# Exploring a minibinder's interface with a Ruminococcus DUF3783 protein

The target is a DUF3783 domain-containing protein from Ruminococcus, possibly just one domain of it: MKELAMFYNFSDERFRKAKFALMPLKIQVKKVEKEDFNQPIGFLAGIKGVEPAAEKFDGDGFDEEMIVMHNFTNKTIDSLIKALNKCGVGRVPLKAVITPTSKDWDSLTLIKALKADHEEMLKKLKMKS

The starting design is a 63-residue minibinder: MTKEEAVAEFRRELPGIDYDLADVAKRKLEDGKEYYVLPKQLSAVPKEDPENQFLYAFVEVKN

The predicted pose of the binder on its target:
């Protein structure tokens, strides 16, 4: 199974930089468009048995950059982070992996959880300093 | 589902990664879904860039 990184709300320039930086690492790159934000993230990642939603999304969505990762190892996660720094994309605070239960979440559900929990982690980190 | 089961699922997706069990938390979305969040601190990120230091896994509580 090949690593897959799904990118949300990147500008064309930042996405192109990321795609070219990850190509030598043999990481598959996919851009998720707003019309698919209602799809299960497992379906978008090609996980067997995850069925698509029939409708296209036409709501407001979200604007935050997000990377969703599937089939990564510790080593390939580190490689992705280093490659994004080197190519000038750099900081992408909202990063998640797909789990057996979250594969059924759509991106709208995922971003809500991710934003909330990341804010909490930053609070904890700040209190330790 | 218990916190221990959620941690086991996380470890299956990212085997052998370091994380702090004290940072595992149970949350609830507006639609009533409950989940555990499992943060991983990324050693490849410089310490002066704390906003970029985390990767998250979510394990939904199924009853």
């Amino acid at each position: 199974m090949k690593e897959l990184a799904m990118f949300y709300n990147f500008s064309d320039e930042r996405f192109r930089k990321a795609k070219f930086a990850l190509m030598p690492l043999k990481i598959q790159v996919k851009k998720v468009e707003k019309e698919d934000f209602n799809q299960p993230i497992g379906f978008l990642a090609g996980i067997k048995g995850v069925e698509p939603a029939a409708e296209k999304f036409d709501g407001d969505g979200f604007d935050e950059e997000m990377i969703v990762m599937h089939n990564f190892t510790n080593k390939t996660i580190d490689s992705l982070i280093k490659a994004l720094n080197k190519c000038g994309v750099g900081r992408v605070p909202l990063k998640a992996v797909i789990t057996p239960t979250s594969k059924d979440w759509d991106s709208l559900t995922l971003i809500k959880a991710l934003k909330a929990d990341h804010e909490e982690m930053l609070k904890k980190l700040k209190m330790k300093s | 589902m218990t916190k221990e089961e959620a941690v086991a699922e996380f470890r299956r997706e990212l085997p052998g990664i370091d994380y702090d069990l004290a940072d595992v938390a149970k949350r609830k979305l507006e639609d009533g879904k409950e989940y555990y969040v499992l943060p991983k601190q990324l050693s490849a990120v410089p310490k002066e860039d704390p906003e970029n230091q985390f990767l998250y896994a979510f394990v939904e509580v199924k009853n």

The site centers on a target strand, K95 to V97, and the loop that follows it. On one side lies a helix carrying N74, I77 and I81; on the other lie W105 and a helix running through A113, D117, H118, M121 and L125. The binder lays its third strand along the target's, with Y56 making backbone hydrogen bonds to K95 and V97, and L55 and F58 resting on largely nonpolar surfaces.

All structures and binding effects here are computed, and none has been measured. Each mutant is compared with the parent sequence, the best design up to that point. Throughout, residues numbered up to 63 are the binder's, and higher numbers are the target's.

## 1. P50I

P50I is predicted to boost binding. Proline in this binder loop only grazes the target's L122 and L125, whereas isoleucine settles against both and reaches K126. An aliphatic side chain suits these exposed leucines, and removing proline may also relax the loop. Elsewhere, F10 gains contact with T99, while P15 and I17 let go of N74 and E51 loses its packing against R91. The mutant becomes the parent sequence.

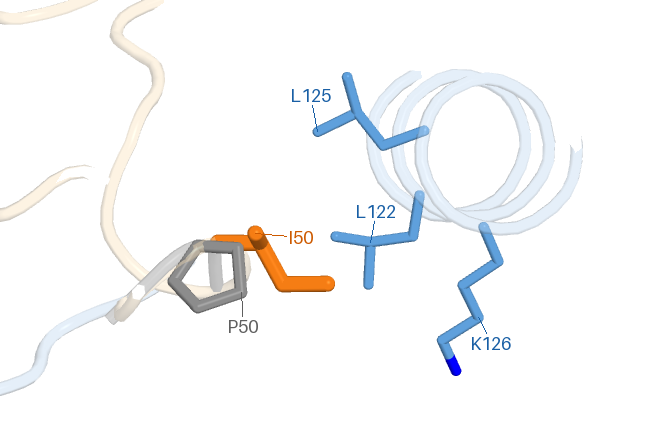
P50I beside target L122, L125 and K126, with the old side chain in gray, the new one in orange and target residues in blue. Dashes in these pictures mark polar contacts in a single prediction; the discussion ignores those that don't recur across predictions.

## 2. L42V + F58Y + K62E

With L42V + F58Y + K62E, predicted affinity falls. The shorter loop residue V42 shifts from I81 to I77, and E62 gives up lysine's contact with T101. On the third strand, Y58 keeps phenylalanine's contacts and adds hydrogen bonds to D117 and the backbone of A113 and L114. These may not repay the cost of burying a hydroxyl, though any of the substitutions could be responsible. The parent sequence stays.

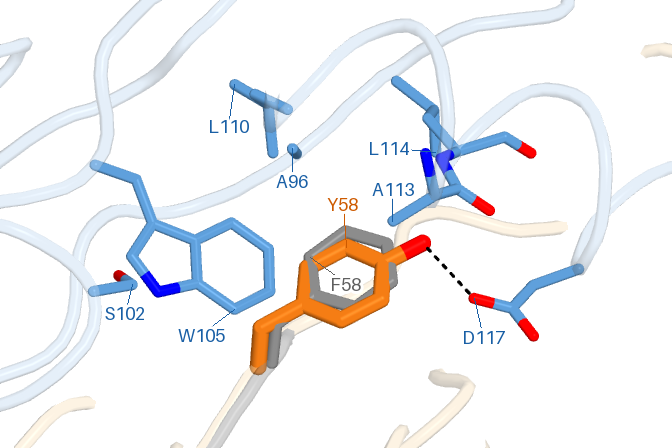
F58Y among target residues including W105, L110, A113, L114 and D117.

## 3. F58M

F58M leaves predicted binding about the same and is not kept. Methionine preserves the backbone hydrogen bond to T99 and still meets W105, A113 and L114, but loses L110 and D117. A flexible hydrophobic chain seems an adequate substitute for the ring in this pocket.

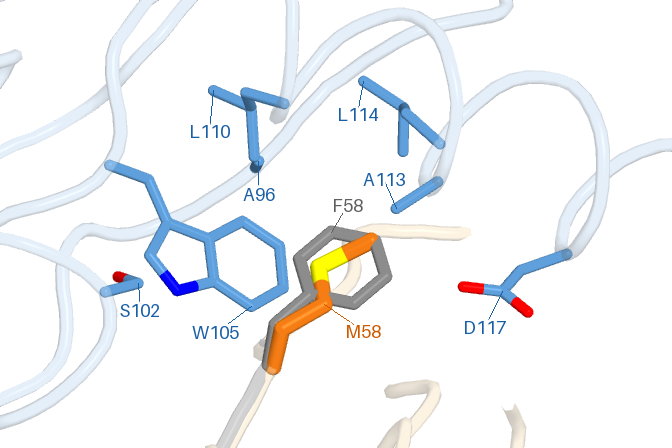
F58M with target W105, L110, A113, L114 and D117 around it.

## 4. L42Y + F54E + K62N

L42Y + F54E + K62N is a far poorer predicted binder and is discarded. The mutant cannot be placed reliably on the target, so its contacts are unknown. In the parent sequence, L42 leans on I81, F54 covers M121 and L125, and K62 touches T101. Putting a charge on the greasy patch under F54 is a plausible cause, but this mutant cannot separate it from the other changes.

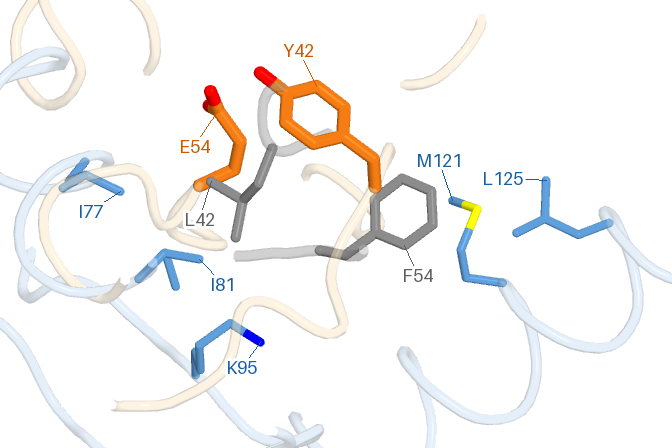
L42Y and F54E, superimposed on the parent sequence's pose, near target I77, I81, K95, M121 and L125.

## 5. A44M

Predicted affinity holds steady with A44M. Methionine in this loop touches D78, I81 and K82, just as alanine does. This partly charged helix surface apparently has room for a longer side chain without rewarding it, and alanine stays.

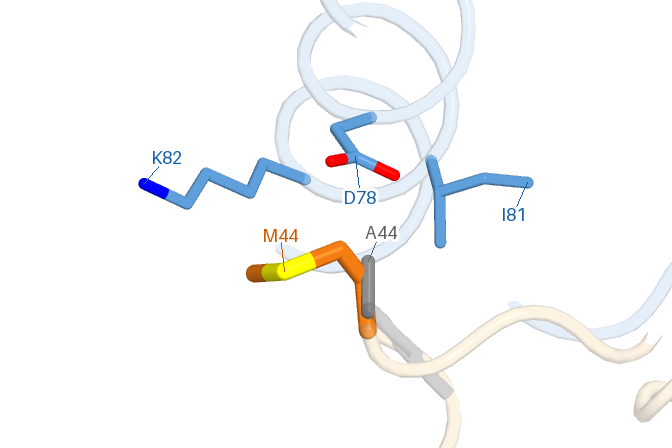
A44M next to target D78, I81 and K82.

## 6. E9M

E9M makes no real difference to the score. Glutamate, on the binder's first helix, only skims P100 and T101 in the parent sequence. Methionine makes firmer contact with T101, but K62 loses its own contact there, so the changes may cancel. The substitution is not carried forward.

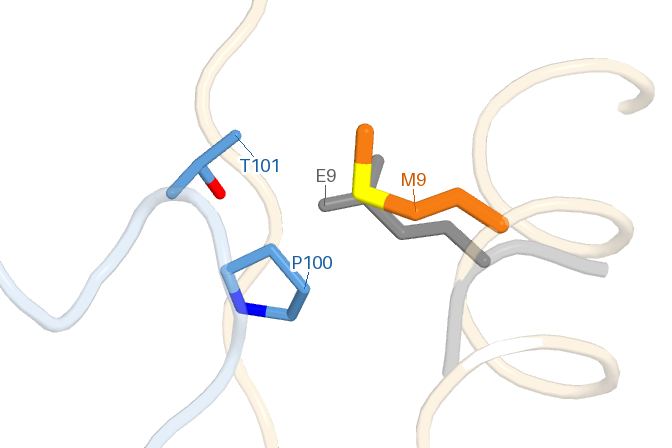
E9M alongside target P100 and T101.

## 7. Y56M

Y56M is about as good a predicted binder as the parent sequence, which is retained. Methionine keeps the backbone pairing with K95 and V97 and the contacts with L114 and H118. It reaches M121 but cannot make tyrosine's hydrogen bond to H118. That bond looks dispensable as long as the strand stays paired and the nonpolar surface stays covered.

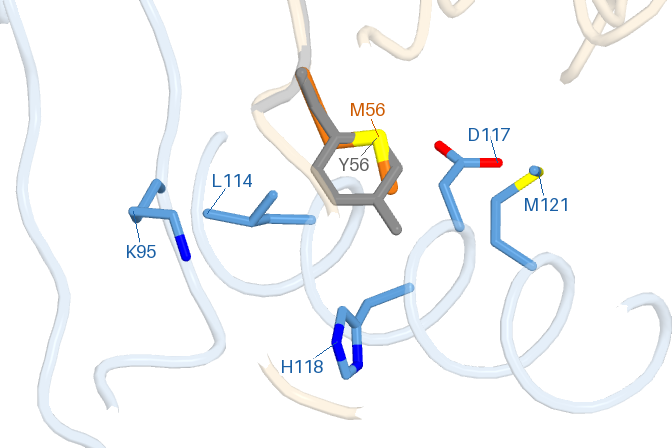
Y56M amid target K95, L114, D117, H118 and M121.

## 8. R27Q

With R27Q, predicted binding is essentially unchanged. Arginine on the binder's first strand forms a salt bridge with D117, and glutamine replaces it with hydrogen bonds to D117 and E120. A neutral polar group appears to serve equally well at this acidic edge. R27 remains.

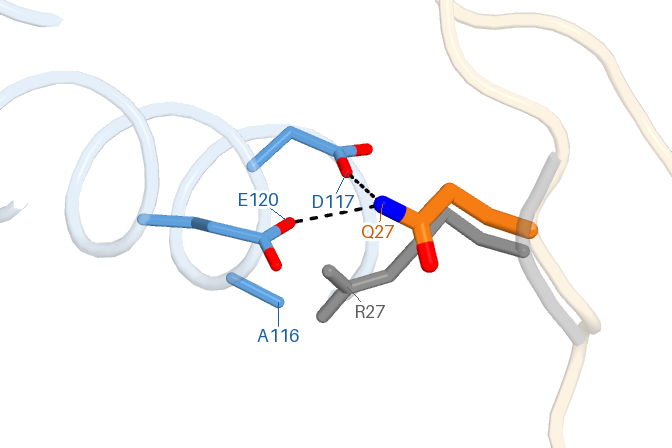
R27Q facing target A116, D117 and E120.

## 9. E30P

E30P neither raises nor lowers predicted affinity appreciably, and is set aside. Glutamate in this loop only brushes K112, and proline has no lasting contact with the target, so there is probably little to lose. I50 also slips away from K126 without evident cost.

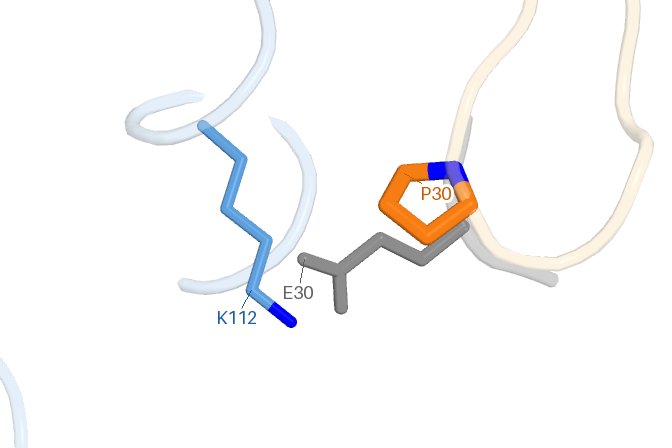
E30P near target K112.

## 10. E9Y + A44V + L55F

The combination E9Y + A44V + L55F is predicted to destabilize the complex. Y9 lies more firmly against P100 and T101, and V44 keeps alanine's partners. F55 still meets M69, I77, K95 and V97 but loses A96. Since positions 9 and 44 each tolerate methionine, a rigid ring fitting poorly into leucine's pocket is a reasonable but untested suspect. None of the three is kept.

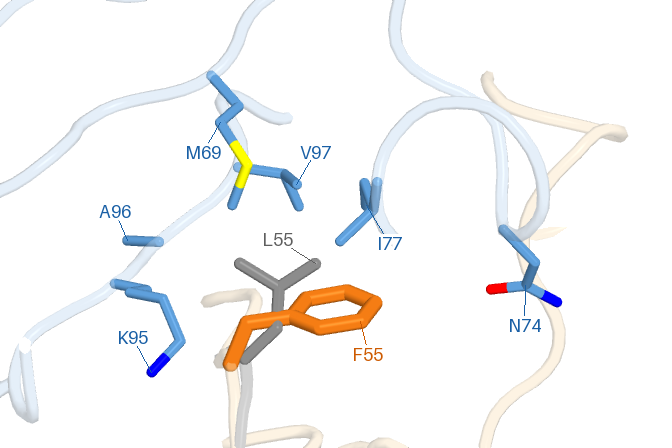
L55F among target M69, N74, I77, K95, A96 and V97.

## 11. I50L

I50L scores about level with the parent sequence, so isoleucine stays. Leucine makes only glancing contact with L122 and L125 and does not reach K126. Isoleucine's snug fit therefore seems insufficient to explain the gain from P50I. What both residues offer, an aliphatic chain without proline's backbone constraint, may matter more.

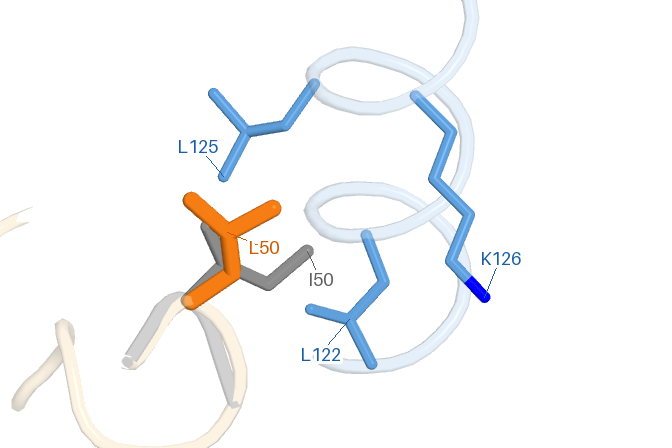
I50L beside target L122, L125 and K126.

## 12. F10L + L38I + Q41R

For F10L + L38I + Q41R, predicted affinity rises. On the first helix, L10 retains phenylalanine's contact with T99 but drops V97. On the second strand, position 38 stays clear of the target either way, while R41 just reaches L125, which glutamine does not. L29 also picks up T109.

These small shifts do not explain the gain, which might come from within the binder's own fold. All three substitutions enter the parent sequence, with no way to credit one alone.

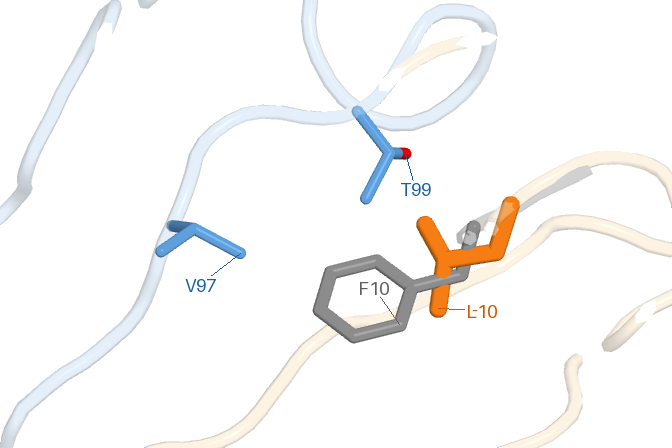
F10L with target V97 and T99.

## 13. G16Y

G16Y has little effect on predicted binding and is not adopted. Tyrosine preserves this loop's backbone pairing with N74, adds a further hydrogen bond to it, and rests against T73. The loop evidently accepts a large side chain, but the added contacts bring no clear advantage.

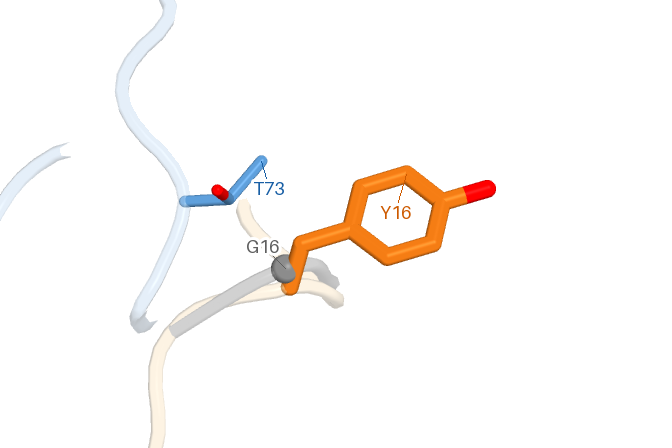
G16Y next to target T73.

## 14. R27E

The charge reversal R27E leaves the score roughly where it was. Glutamate gives up the salt bridge and places a negative charge near D117, while the L29–T109 and Y35–A113 contacts and the E60–W105 hydrogen bond disappear. The contacts alone would suggest a penalty. Together with R27Q, the result implies that this salt bridge contributes little, perhaps because water screens it. The parent sequence keeps arginine.

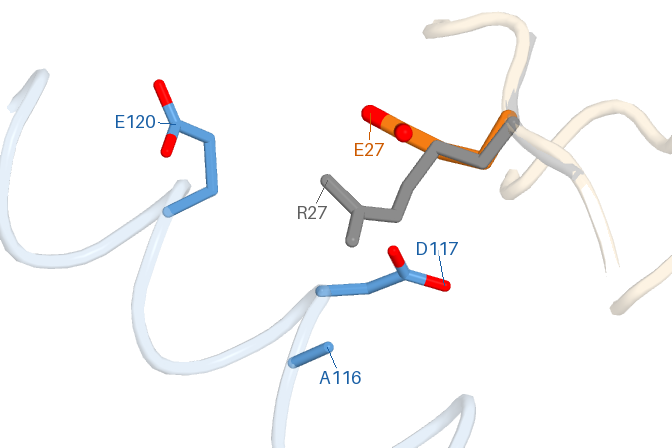
R27E opposite target A116, D117 and E120.

## 15. E9K + G16E + A57P

E9K + G16E + A57P is predicted to diminish binding sharply and is dropped. K9 loses glutamate's faint contact with P100 and T101, while E16 keeps the N74 pairing and touches T73. P57 presses against V97, which alanine only skims, and neighboring Y56 loses its backbone hydrogen bond to V97.

Proline lacks an amide hydrogen and fits poorly within a strand, so disrupted pairing is the likeliest explanation, although A57P is never tested alone.

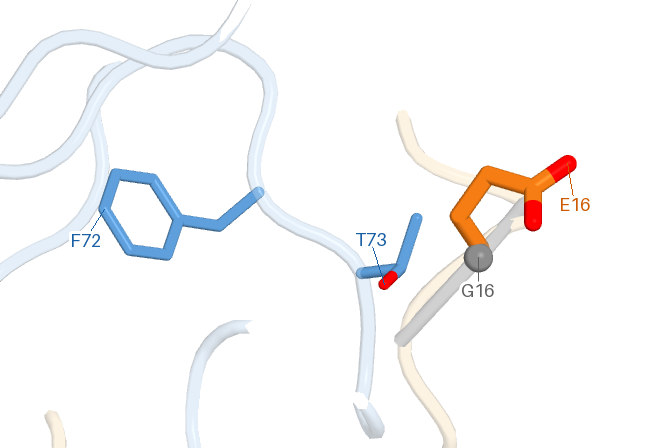
G16E near target F72 and T73.

## 16. Y19F

Y19F is superior by the score and joins the parent sequence. Both rings, in a binder loop, make only marginal contact with V97. The mutant even loses the K40–N74 and E60–W105 hydrogen bonds and L55's contact with A96, so the interface does not account for the improvement. Removing the hydroxyl may help the ring settle into nonpolar surroundings.

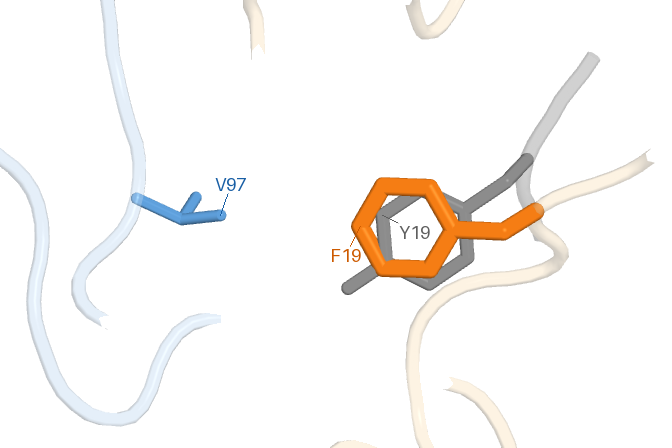
Y19F beside target V97.

## 17. L10M + E30D + Y35R

Predicted affinity falls steeply with L10M + E30D + Y35R, and the mutant is not kept. M10 still touches T99. E30 forms a salt bridge with K112 in the current parent sequence, but the shorter aspartate hardly reaches it. On the second strand, R35 stays against W105 yet loses tyrosine's packing and hydrogen bond with D117, despite its complementary charge.

Given the earlier tolerance of E30P, losing Y35 is the more plausible cause, though the substitutions are not separated.

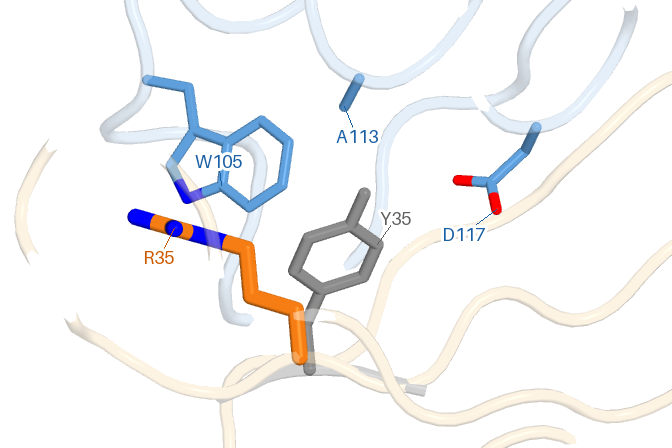
Y35R with target W105, A113 and D117.

## What this target wants from a binder

The best design is mutant 16, which carries P50I + F10L + L38I + Q41R + Y19F. It has a confidently modelled interface and is a far better predicted binder than the starting design.

Its sequence is: MTKEEAVAELRRELPGIDFDLADVAKRKLEDGKEYYVIPKRLSAVPKEDIENQFLYAFVEVKN

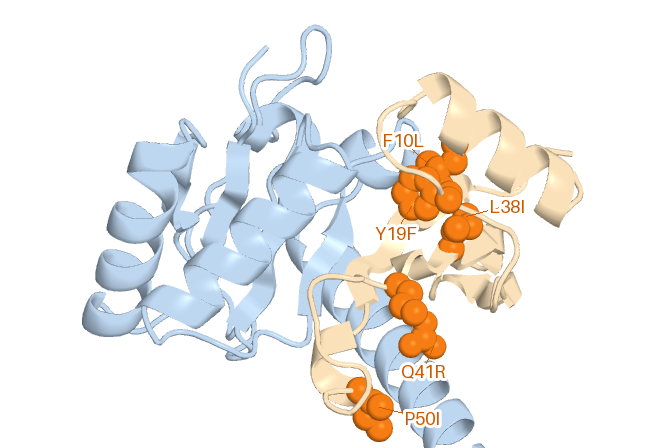
The final complex, with the target in pale blue, the binder in pale orange and side chains that differ from the start as orange spheres.

The predictions favor an intact binder strand from 54 to 60, hydrogen-bonded through its backbone to the target's K95, V97, T99 and T101. Its central side chains are hydrophobic: F54 over M121 and L125, L55 against M69, I77 and V97, tyrosine or methionine at 56 by L114 and H118, and phenylalanine or methionine at 58 by W105 and A113.

Around this strand, they favor isoleucine or leucine at 50 and phenylalanine at 19, with L10, I38 and R41 supported only as a group. Y35 bridges W105 and D117, while the untested N52 and D49 hold K95 and R91. The single substitutions tried at 9, 16, 27, 30 and 44 change little, even when they add contacts or remove a salt bridge.

The changes to avoid are proline at 57, a charge at 54 and arginine at 35, and more tentatively a ring at 55 or a hydroxyl at 58. Each appears only in a mutant with several substitutions, so these cautions are inferences.